Editing an antibody Fv against a GGDEF domain-containing protein

The target was a GGDEF domain-containing protein from Anaeromicrobium sediminis, possibly just one domain of it: MKKINDTYGHQVDDQVIIKISKLLTDICRETDYVGRYGGEEFLVVLTDNNEDGAKNFSERFRREVENLDFGLPTQVTVSGGVKTYENESAEEMIKLADGALYEAKERGRNCIISA

The starting Fv, numbered sequentially along each chain, was: VH: DVQLQESGPSLVKPSQTLSLTCSVTGDSITFDPWSWIRKFPGNRLEYMGYVNPSGNTVYNPSLKSRISITRDTSKNQYYLDLNSVTTEDTATYYCANQLLYYWGQGTLVTVSA VL: DIVLTQSPATLSVTPGNSVSLSCRASQSVDYSLHWYQQKSHESPRLLIKYADILHSGIPSRFRGRGRGTRFRLSINSVETEDFGMYFCQQRHKKRYTFGGGTKLEIK

In silico complex, binder last:
């Protein structure tokens, strides 16, 4: 299970968020869960997956967002924190993924950090 | 529920401009890029280019000097102009969204004297 | 540009048998390789997105796999409606390209 957060945009934020949500749904399998966790943050649960699969999914999503043409003067990117289940509670996993997301933002954004 | 429909002439003479319209229903064209693709006789597909939400374009370099893609958000339509056509531009032309999930039904354009 | 090479050019199969189609990219496209079916007089139909994700409404007998430069589309137990053209397409770069296609025909 893992968490992917963050959308970076400015004065067309609603449309950017909608497009990123559609892309996330397109990349997810029917067995995966996608939920909006906050204003510009998403939570993704990847079922029947491991750490490598979670990293590959997250990197695929990050790169596909980078390749979308929003028609904006600045590049839209996402950052993500990933935590694979190792006997933690759901709450603990979300907290660890959120810490990794914070680290991704501190590293300059547009990257994926594993907790 | 997004539908795309190509319209325009089915016959164009060499050296003229091929002009097509894509009418989009079921969603607004305003906030997404919109594409043109063509299929030549012999089943070769070529991506021609797109127009983005700011009206800027990305074109296949092989067509760059001849192609123009524009849009009119008030009519929910976007357009292809291909200048100086030759018989080698004979193809079925498709409009589609950026990710090529929704395609029009295609329109055959023949370039012939 | 990224060149996509599909093989074989034509594949003859008896309904009920399984087939596998190949697409090779001239440089890595990571997972951004997508498969389309086109039957006569129809528009292309998306089958597989991002190498291995089945598009909504597509039968589970279709399966994609691969990453980087080598990709395959498998059809388990081919049905009569499956005959037609199959194209791979990359969206790794904004200048999209298509493979030359594989024709799936009845043996």
């Amino acid at each position: 299970m893992k968490k992917i957060n963050d959308t970076y945009g400015h004065q067309v934020d609603d449309q950017v968020i909608i497009k990123i949500s559609k892309l996330l749904t397109d990349i997810c399998r029917e067995t995966d869960y996608v939920g909006r966790y906050g204003g510009e943050e998403f939570l993704v649960v990847l079922t029947d997956n491991n750490e490598d699969g979670a990293k590959n999914f997250s990197e695929r999503f990050r790169r596909e967002v980078e390749n979308l043409d929003f028609g904006l003067p600045t590049q839209v990117t996402v950052s993500g924190g990933v935590k694979t289940y190792e006997n933690e509670s759901a709450e603990e996993m979300i907290k660890l993924a959120d810490g990794a997301l914070y680290e991704a933002k501190e590293r300059g954004r547009n990257c994926i950090i594993s907790a | 529920d997004v539908q795309l429909q190509e319209s325009g002439p089915s016959l164009v003479k060499p050296s003229q401009t091929l002009s097509l319209t894509c009418s989009v229903t079921g969603d607004s064209i305003t906030f997404d890029p919109w594409s043109w693709i063509r299929k030549f006789p012999g089943n070769r597909l070529e991506y021609m280019g797109y127009v983005n939400p700011s009206g800027n374009t990305v074109y296949n370099p092989s067509l760059k000097s001849r192609i123009s893609i524009t849009r009119d958000t008030s009519k929910n339509q976007y357009y292809l102009d291909l200048n100086s056509v030759t018989t080698e531009d004979t193809a079925t032309y498709y409009c589609a969204n950026q990710l090529l999930y929704y395609w029009g039904q295609g329109t055959l354009v023949t370039v012939s004297a | 540009d990224i060149v996509l090479t599909q093989s074989p050019a034509t594949l003859s199969v008896t309904p009920g048998n399984s087939v596998s189609l190949s697409c090779r990219a001239s440089q890595s496209v990571d997972y951004s390789l997508h498969w389309y079916q086109q039957k006569s007089h129809e528009s292309p139909r998306l089958l597989i997105k991002y190498a291995d994700i089945l598009h909504s409404g597509i039968p589970s007998r279709f399966r994609g796999r691969g990453r980087g430069t080598r990709f395959r589309l498998s059809i388990n137990s081919v049905e009569t409606e499956d005959f037609g053209m199959y194209f791979c397409q990359q969206r790794h770069k904004k200048r999209y390209t298509f493979g030359g296609g594989t024709k799936l025909e009845i043996k």

Every structure here, and every gain, loss or tie, is a computed estimate rather than a measurement.

The first round made the edits VH P33S in CDR-H1 and VL Y31F in CDR-L1. The proline had rested against target D69, and the tyrosine against target R60. The variant scored below the parent sequence, which was retained. VH S33 hydrogen-bonded to the backbone of D69, and VL F31 lay against target N56 and R60. These reasonable-looking contacts did not explain the drop.

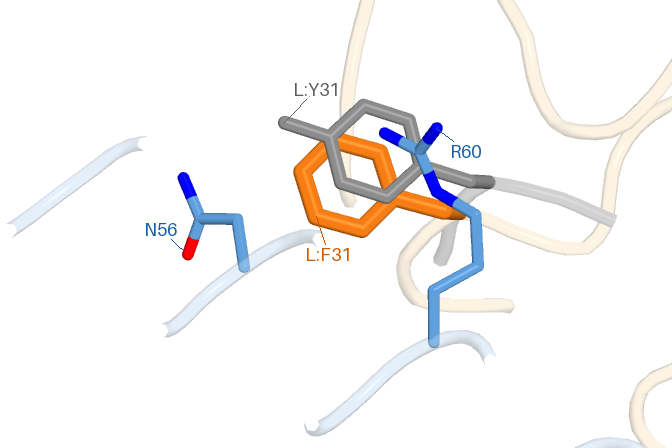
VL Y31F beside target N56 and R60, with the old side chain gray, the new one orange and target residues blue. In every panel, a dashed line is a polar contact in that particular model; the text counts only contacts that most of the models share.

Round 2 combined VH F31I and D32V in CDR-H1 with VH Y50R in CDR-H2. F31 had packed against target Q15 and used its backbone to hydrogen-bond to K19, D32 had formed a salt bridge with K19, and Y50 had lain against target D69 and hydrogen-bonded to it. The variant ranked far lower and was discarded. It could not be placed reliably on the target. Removing a charge pair and aromatic surface together may have cost too much.

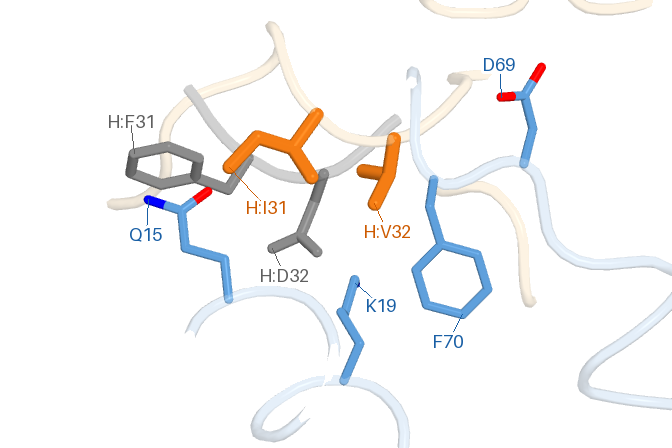
VH F31I and D32V with target Q15, K19, D69 and F70.

In round 3, the edits were VH Q98T in CDR-H3, where glutamine had grazed target L68 and D69, and VL S32H in CDR-L1, where serine had hydrogen-bonded to target E64. The pair came out far behind in the prediction and was dropped. Its binding mode was uncertain, but a histidine ring may not fit where a small hydroxyl reached the helix.

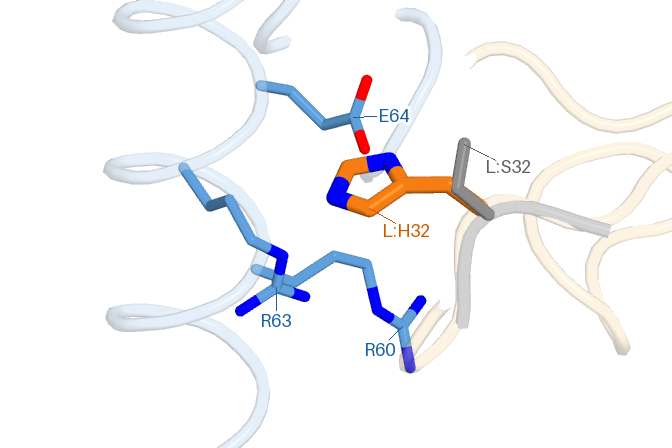
VL S32H, overlaid on the earlier design's pose, near target R60, R63 and E64.

Round 4 tried VH F31Y, VH P33M and the framework edit VL K49R. F31 had contacted target Q15 and K19, P33 had touched D69, and K49 had lain along target D26 in a salt bridge. The parent sequence stayed, as this variant scored far below it. No dependable pose emerged. Arginine preserved the charge, but all three side chains grew, so crowding was possible.

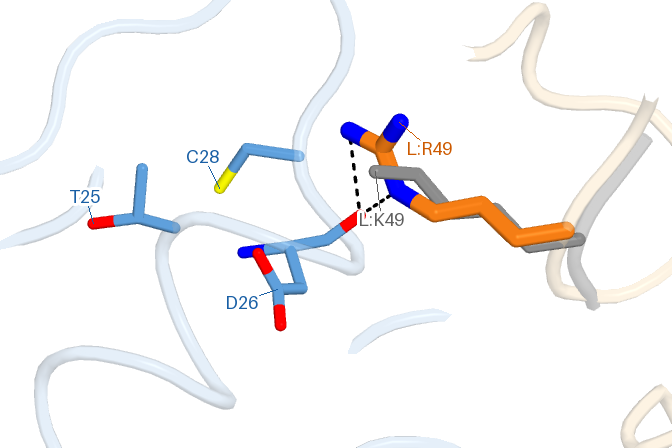
VL K49R near target T25, D26 and C28.

Round 5 paired VH P53N in CDR-H2 with VL S32Q. The proline had sat against the target loop at F70 and G71, and the serine had bonded to target E64. The result ranked far lower and was set aside, its placement unclear. Both larger replacements for VL S32 had now fared badly, hinting at limited room, although losing the rigid, nonpolar proline could also have been responsible.

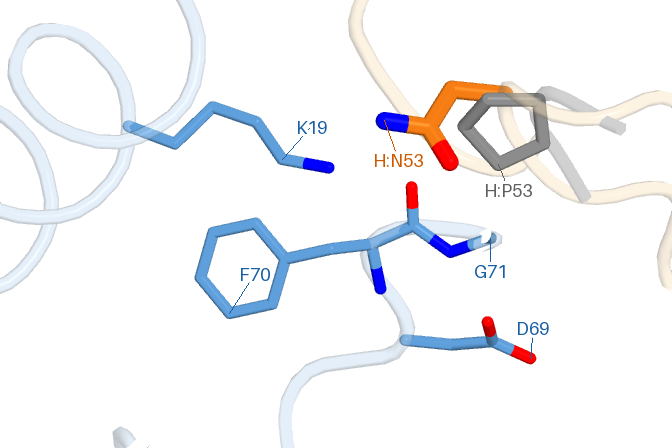
VH P53N, overlaid on the earlier design's pose, with target K19, D69, F70 and G71.

For round 6, VH N52S in CDR-H2 joined VH L99N in CDR-H3. N52 had packed against target D69 and hydrogen-bonded to it, while L99 had only brushed target D26 and L68. The variant came out behind in the prediction and was not kept. The model gave it no clear position, though the shorter serine may have struggled to reach D69.

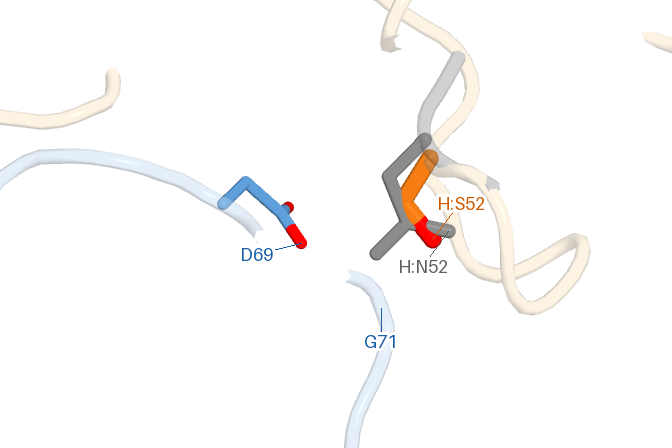
VH N52S near target D69 and G71.

Round 7 brought VH F31V and, in CDR-L1, VL D30H. The phenylalanine had contacted target Q15 and K19, and the aspartate had formed a salt bridge with target R63. Scoring below the parent sequence, the variant was dropped. Its pose was unresolved, but giving up an acid opposite an arginine was a plausible cost.

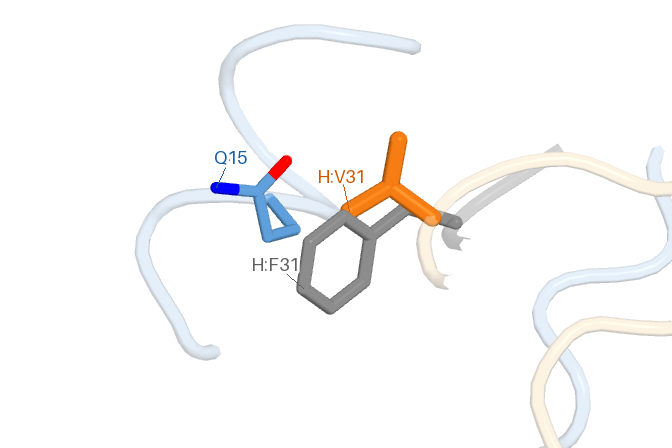
VH F31V near target Q15.

Round 8 made VH D27E in CDR-H1, along with VH Y50L and N52H. D27 had lightly touched target K22, while Y50 and N52 had both hydrogen-bonded to target D69. This combination ranked far lower and went no further. No trustworthy complex was obtained. Leucine cannot donate a side-chain hydrogen bond and histidine has a different reach from asparagine, so the carboxylate may have lost its partners.

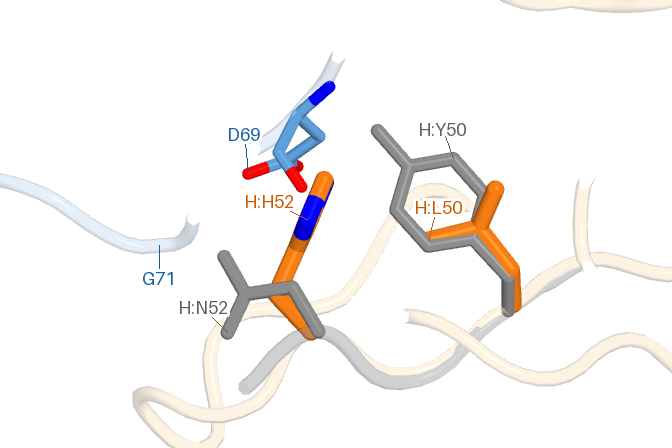
VH N52H and Y50L, overlaid on the earlier design's pose, by target D69 and G71.

The edits of round 9 were VH S54K in CDR-H2, where serine had rested on target G71, and VH Q98Y, where glutamine had skimmed L68 and D69. The variant scored about level with the parent sequence, which remained in place. K54 still met G71, and Y98 packed against L68 and hydrogen-bonded to the backbone of target N67. VH D32 moved against target K19, but VH F31 lost its backbone bond there. Both edited sites apparently had room for larger residues, with no net benefit.

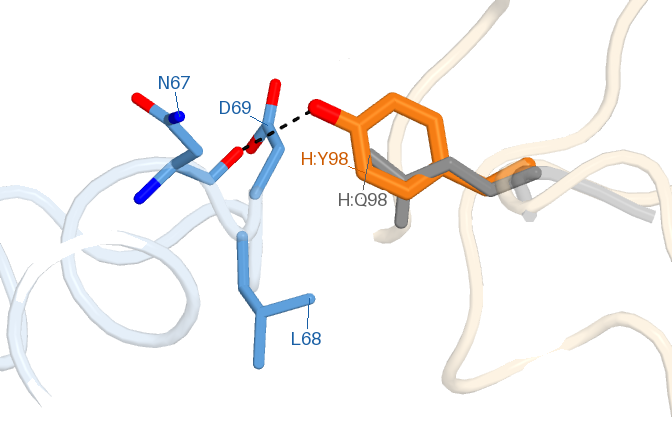
VH Q98Y with target N67, L68 and D69.

Round 10 combined VH Y50L, VH L99I and, in CDR-L2, VL D52E. Y50 had bonded to target D69, whereas L99 had only grazed D26 and L68, and D52 had grazed R60. The variant fell far behind in the prediction and was rejected, lacking a credible pose. Since the other edits were conservative and at light contacts, the missing tyrosine was the likeliest cause.

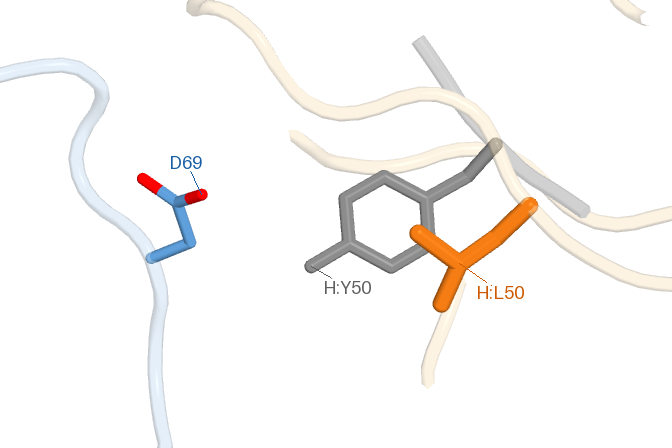
VH Y50L near target D69.

Round 11 introduced VH Q98E and, in CDR-L2, VL I53V. The glutamine had made glancing contact with target L68 and D69, and the isoleucine had packed against target I27. The variant scored above the parent sequence and replaced it, carrying both edits forward. E98 formed a salt bridge with target K19 and hydrogen-bonded to the D69 backbone, while V53 only brushed D26, I27, C28 and R60. VL Y50 gained packing on target L23, and VL K93 and K94 gained hydrogen bonds to target N67 and L68, though VH F31 lost its bond to K19. Adding a charge that complemented K19, with almost no change in shape, probably helped, but the edits were not tested separately.

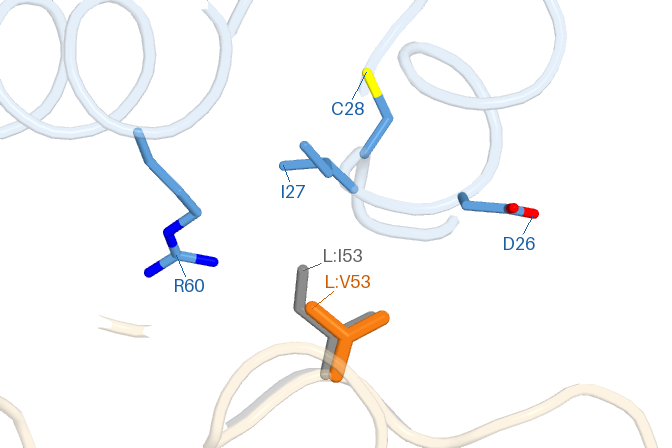
VL I53V with target D26, I27, C28 and R60.

Round 12 applied VH P33F and S54Q at residues that had lain against target D69 and G71, respectively. The variant ranked far below the new parent sequence and was abandoned. Its position on the target was uncertain. Position 54 had already accepted a long lysine, so suspicion fell on the phenylalanine, echoing the earlier result with methionine at 33.

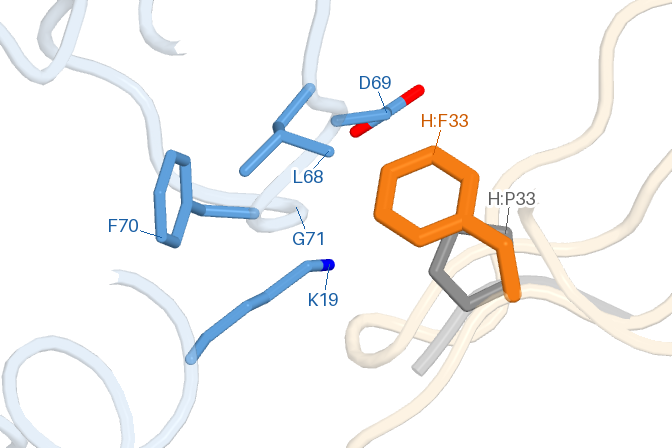
VH P33F, overlaid on the earlier design's pose, with target K19, L68, D69, F70 and G71.

In round 13, VH F31E replaced the ring on target Q15, and VH N52H replaced an amide bonded to target D69. The pair scored below the parent sequence and was not adopted. E31 hardly reached Q15. H52 packed along target D69, F70 and G71 and hydrogen-bonded to the G71 backbone instead of D69, while VH P53 and S54 lost their packing on that loop. Despite gains elsewhere, including VL contacts with target N56, the histidine seemed to have displaced useful neighbors.

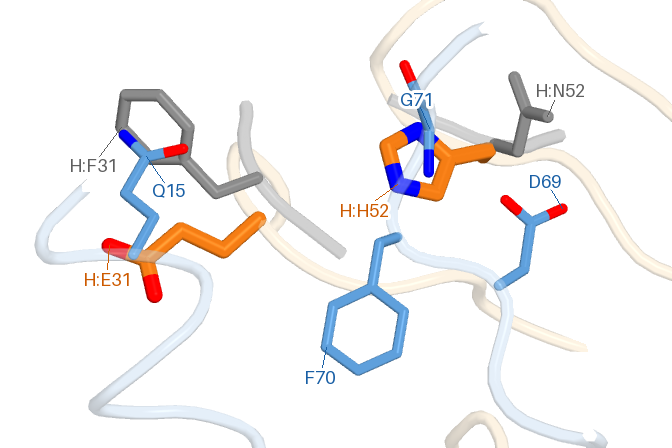
VH N52H and F31E with target Q15, D69, F70 and G71.

Round 14 tested VH F31V, VH L99Y and VL Y31D. The old residues had, in turn, packed on target Q15, brushed D26 and L68, and leaned on R60. The prediction was roughly a tie, leaving the parent sequence unchanged. VH Y99 packed against target L23 and L68 and hydrogen-bonded to E64, and VL D31 formed salt bridges with R60 and R63. However, VH V31 scarcely touched Q15 and K19, and VH P33, P53 and E98 lost contacts with target D69 or G71. Gains on the helices may have been offset by a looser hold on the loop.

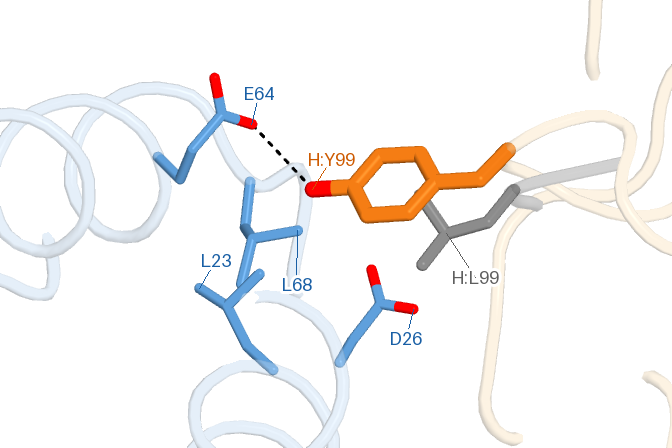
VH L99Y among target L23, D26, E64 and L68.

Round 15 made VH F31D, VL Y31H and, in CDR-L3, VL R91T. The two aromatic residues had packed against target Q15 and R60, and the arginine had lightly touched N67. The variant came out far behind in the prediction and was discarded. With no reliable pose, the cause stayed open, although reduced packing at both aromatic sites was a possibility.

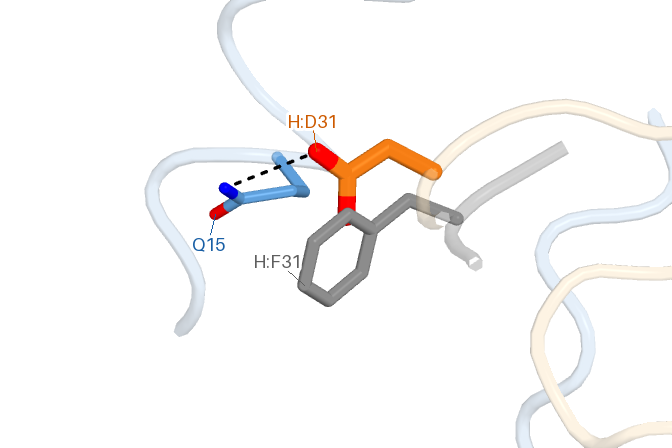
VH F31D near target Q15.

Round 16 combined VH F31Y, VH P33S and, in CDR-H3, VH Y101D. F31 had rested on target Q15 and P33 on D69, while Y101 had packed against target D26 and hydrogen-bonded to it. The variant ranked higher and became the parent sequence, with all three edits retained. Y31 stayed on Q15 and recovered the backbone bond to K19, and S33 only grazed K19 and D69. D101 sat near the like-charged D26, normally an unfavorable arrangement. Elsewhere, VH D27 gained a salt bridge with target K22, and VH E98 and L99 packed against L68 and D26, while VH E98 and VL K94 lost hydrogen bonds to the target backbone. Smaller residues at 33 and 101 may have let VH settle differently. F31Y and P33S had each appeared in a losing variant, so their effects could not be read apart from their companions.

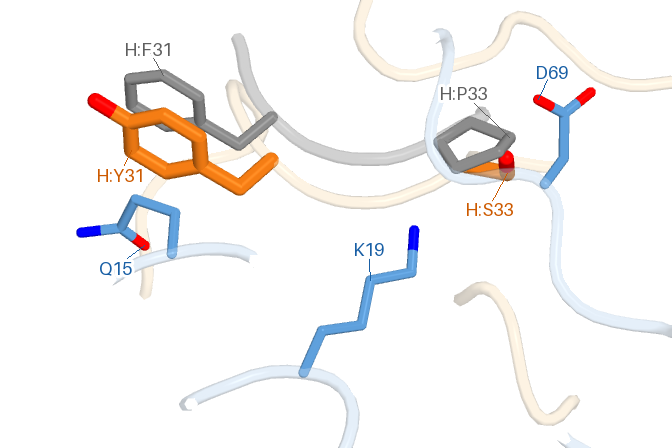
VH F31Y and P33S with target Q15, K19 and D69.

Round 17 tried the reversion VH Y31F together with VH S54N. The tyrosine had contacted target Q15 and K19, and the serine G71. The variant ranked about equal, and the parent sequence was kept. Both new residues preserved those contacts, and VL R67 no longer lay close to the like-charged target R63. The tyrosine hydroxyl therefore seemed dispensable, as the bond to K19 came from the backbone.

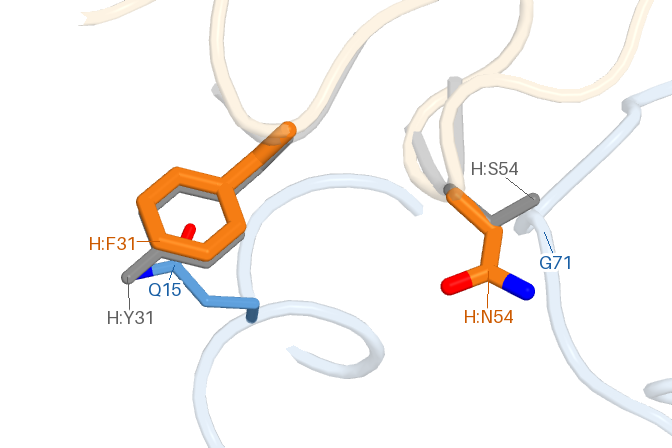
VH Y31F and S54N near target Q15 and G71.

Round 18 made VH Y50K, VH S54L and VL R91T. Y50 had bonded to target D69, S54 had rested on G71, and R91 had brushed N67. The variant scored far below the parent sequence and was dropped, without a convincing pose. As with arginine earlier, a positive charge at VH 50 apparently could not stand in for tyrosine, though VL R91T had also featured in a previous large loss.

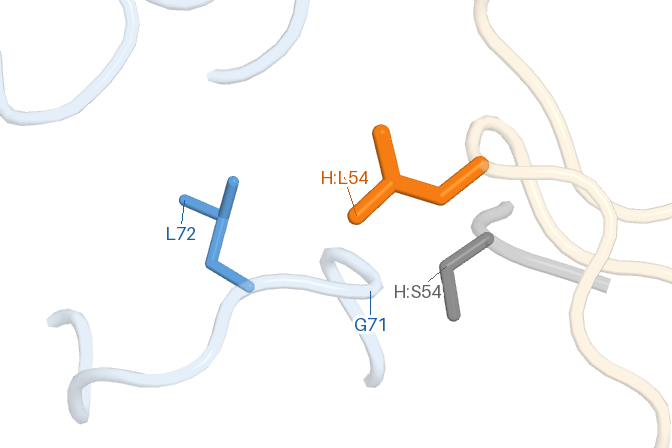
VH S54L near target G71 and L72.

The best design overall came from round 16 and carried VH F31Y, P33S, Q98E and Y101D with VL I53V. It ranked far higher than the starting Fv, and its predicted interface was moderately confident. Its sequence was: VH: DVQLQESGPSLVKPSQTLSLTCSVTGDSITYDSWSWIRKFPGNRLEYMGYVNPSGNTVYNPSLKSRISITRDTSKNQYYLDLNSVTTEDTATYYCANELLDYWGQGTLVTVSA VL: DIVLTQSPATLSVTPGNSVSLSCRASQSVDYSLHWYQQKSHESPRLLIKYADVLHSGIPSRFRGRGRGTRFRLSINSVETEDFGMYFCQQRHKKRYTFGGGTKLEIK

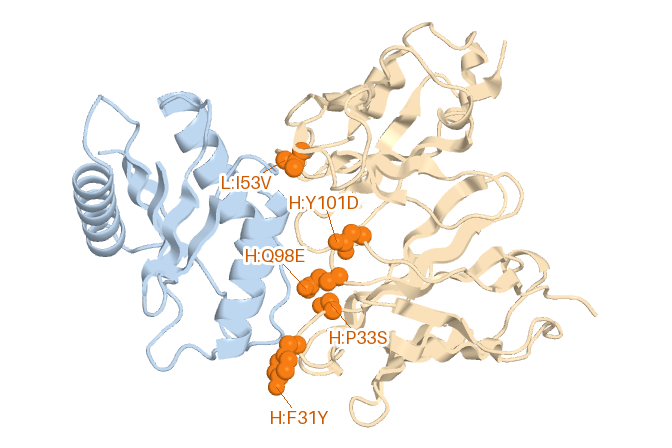
The whole final complex, with the target pale blue, the binder pale orange and side chains that differ from the start as orange spheres.

For this target, the predictions favored keeping tyrosine at VH 50 and asparagine at VH 52 as hydrogen-bond donors to target D69, with VH P53 against F70. They favored acids facing the target's basic helical residues: VH E98 at K19, VH D27 at K22, VL D30 at R63 and VL D52 at R60. The target's acids were met by VL K49 at D26 and the small VL S32 at E64. Aromatic packing came from phenylalanine or tyrosine at VH 31 on Q15, VL Y31 on R60, and VL Y50 across L23 and I27. VH 54 appeared tolerant of lysine and asparagine.

The predictions argued against replacing VH Y50, even with a positive residue, and against bulky side chains at VH 33 or VL 32. VH D101 beside target D26 was tolerated but never shown to help. Because every round changed several residues together, these preferences remain inferences about combinations.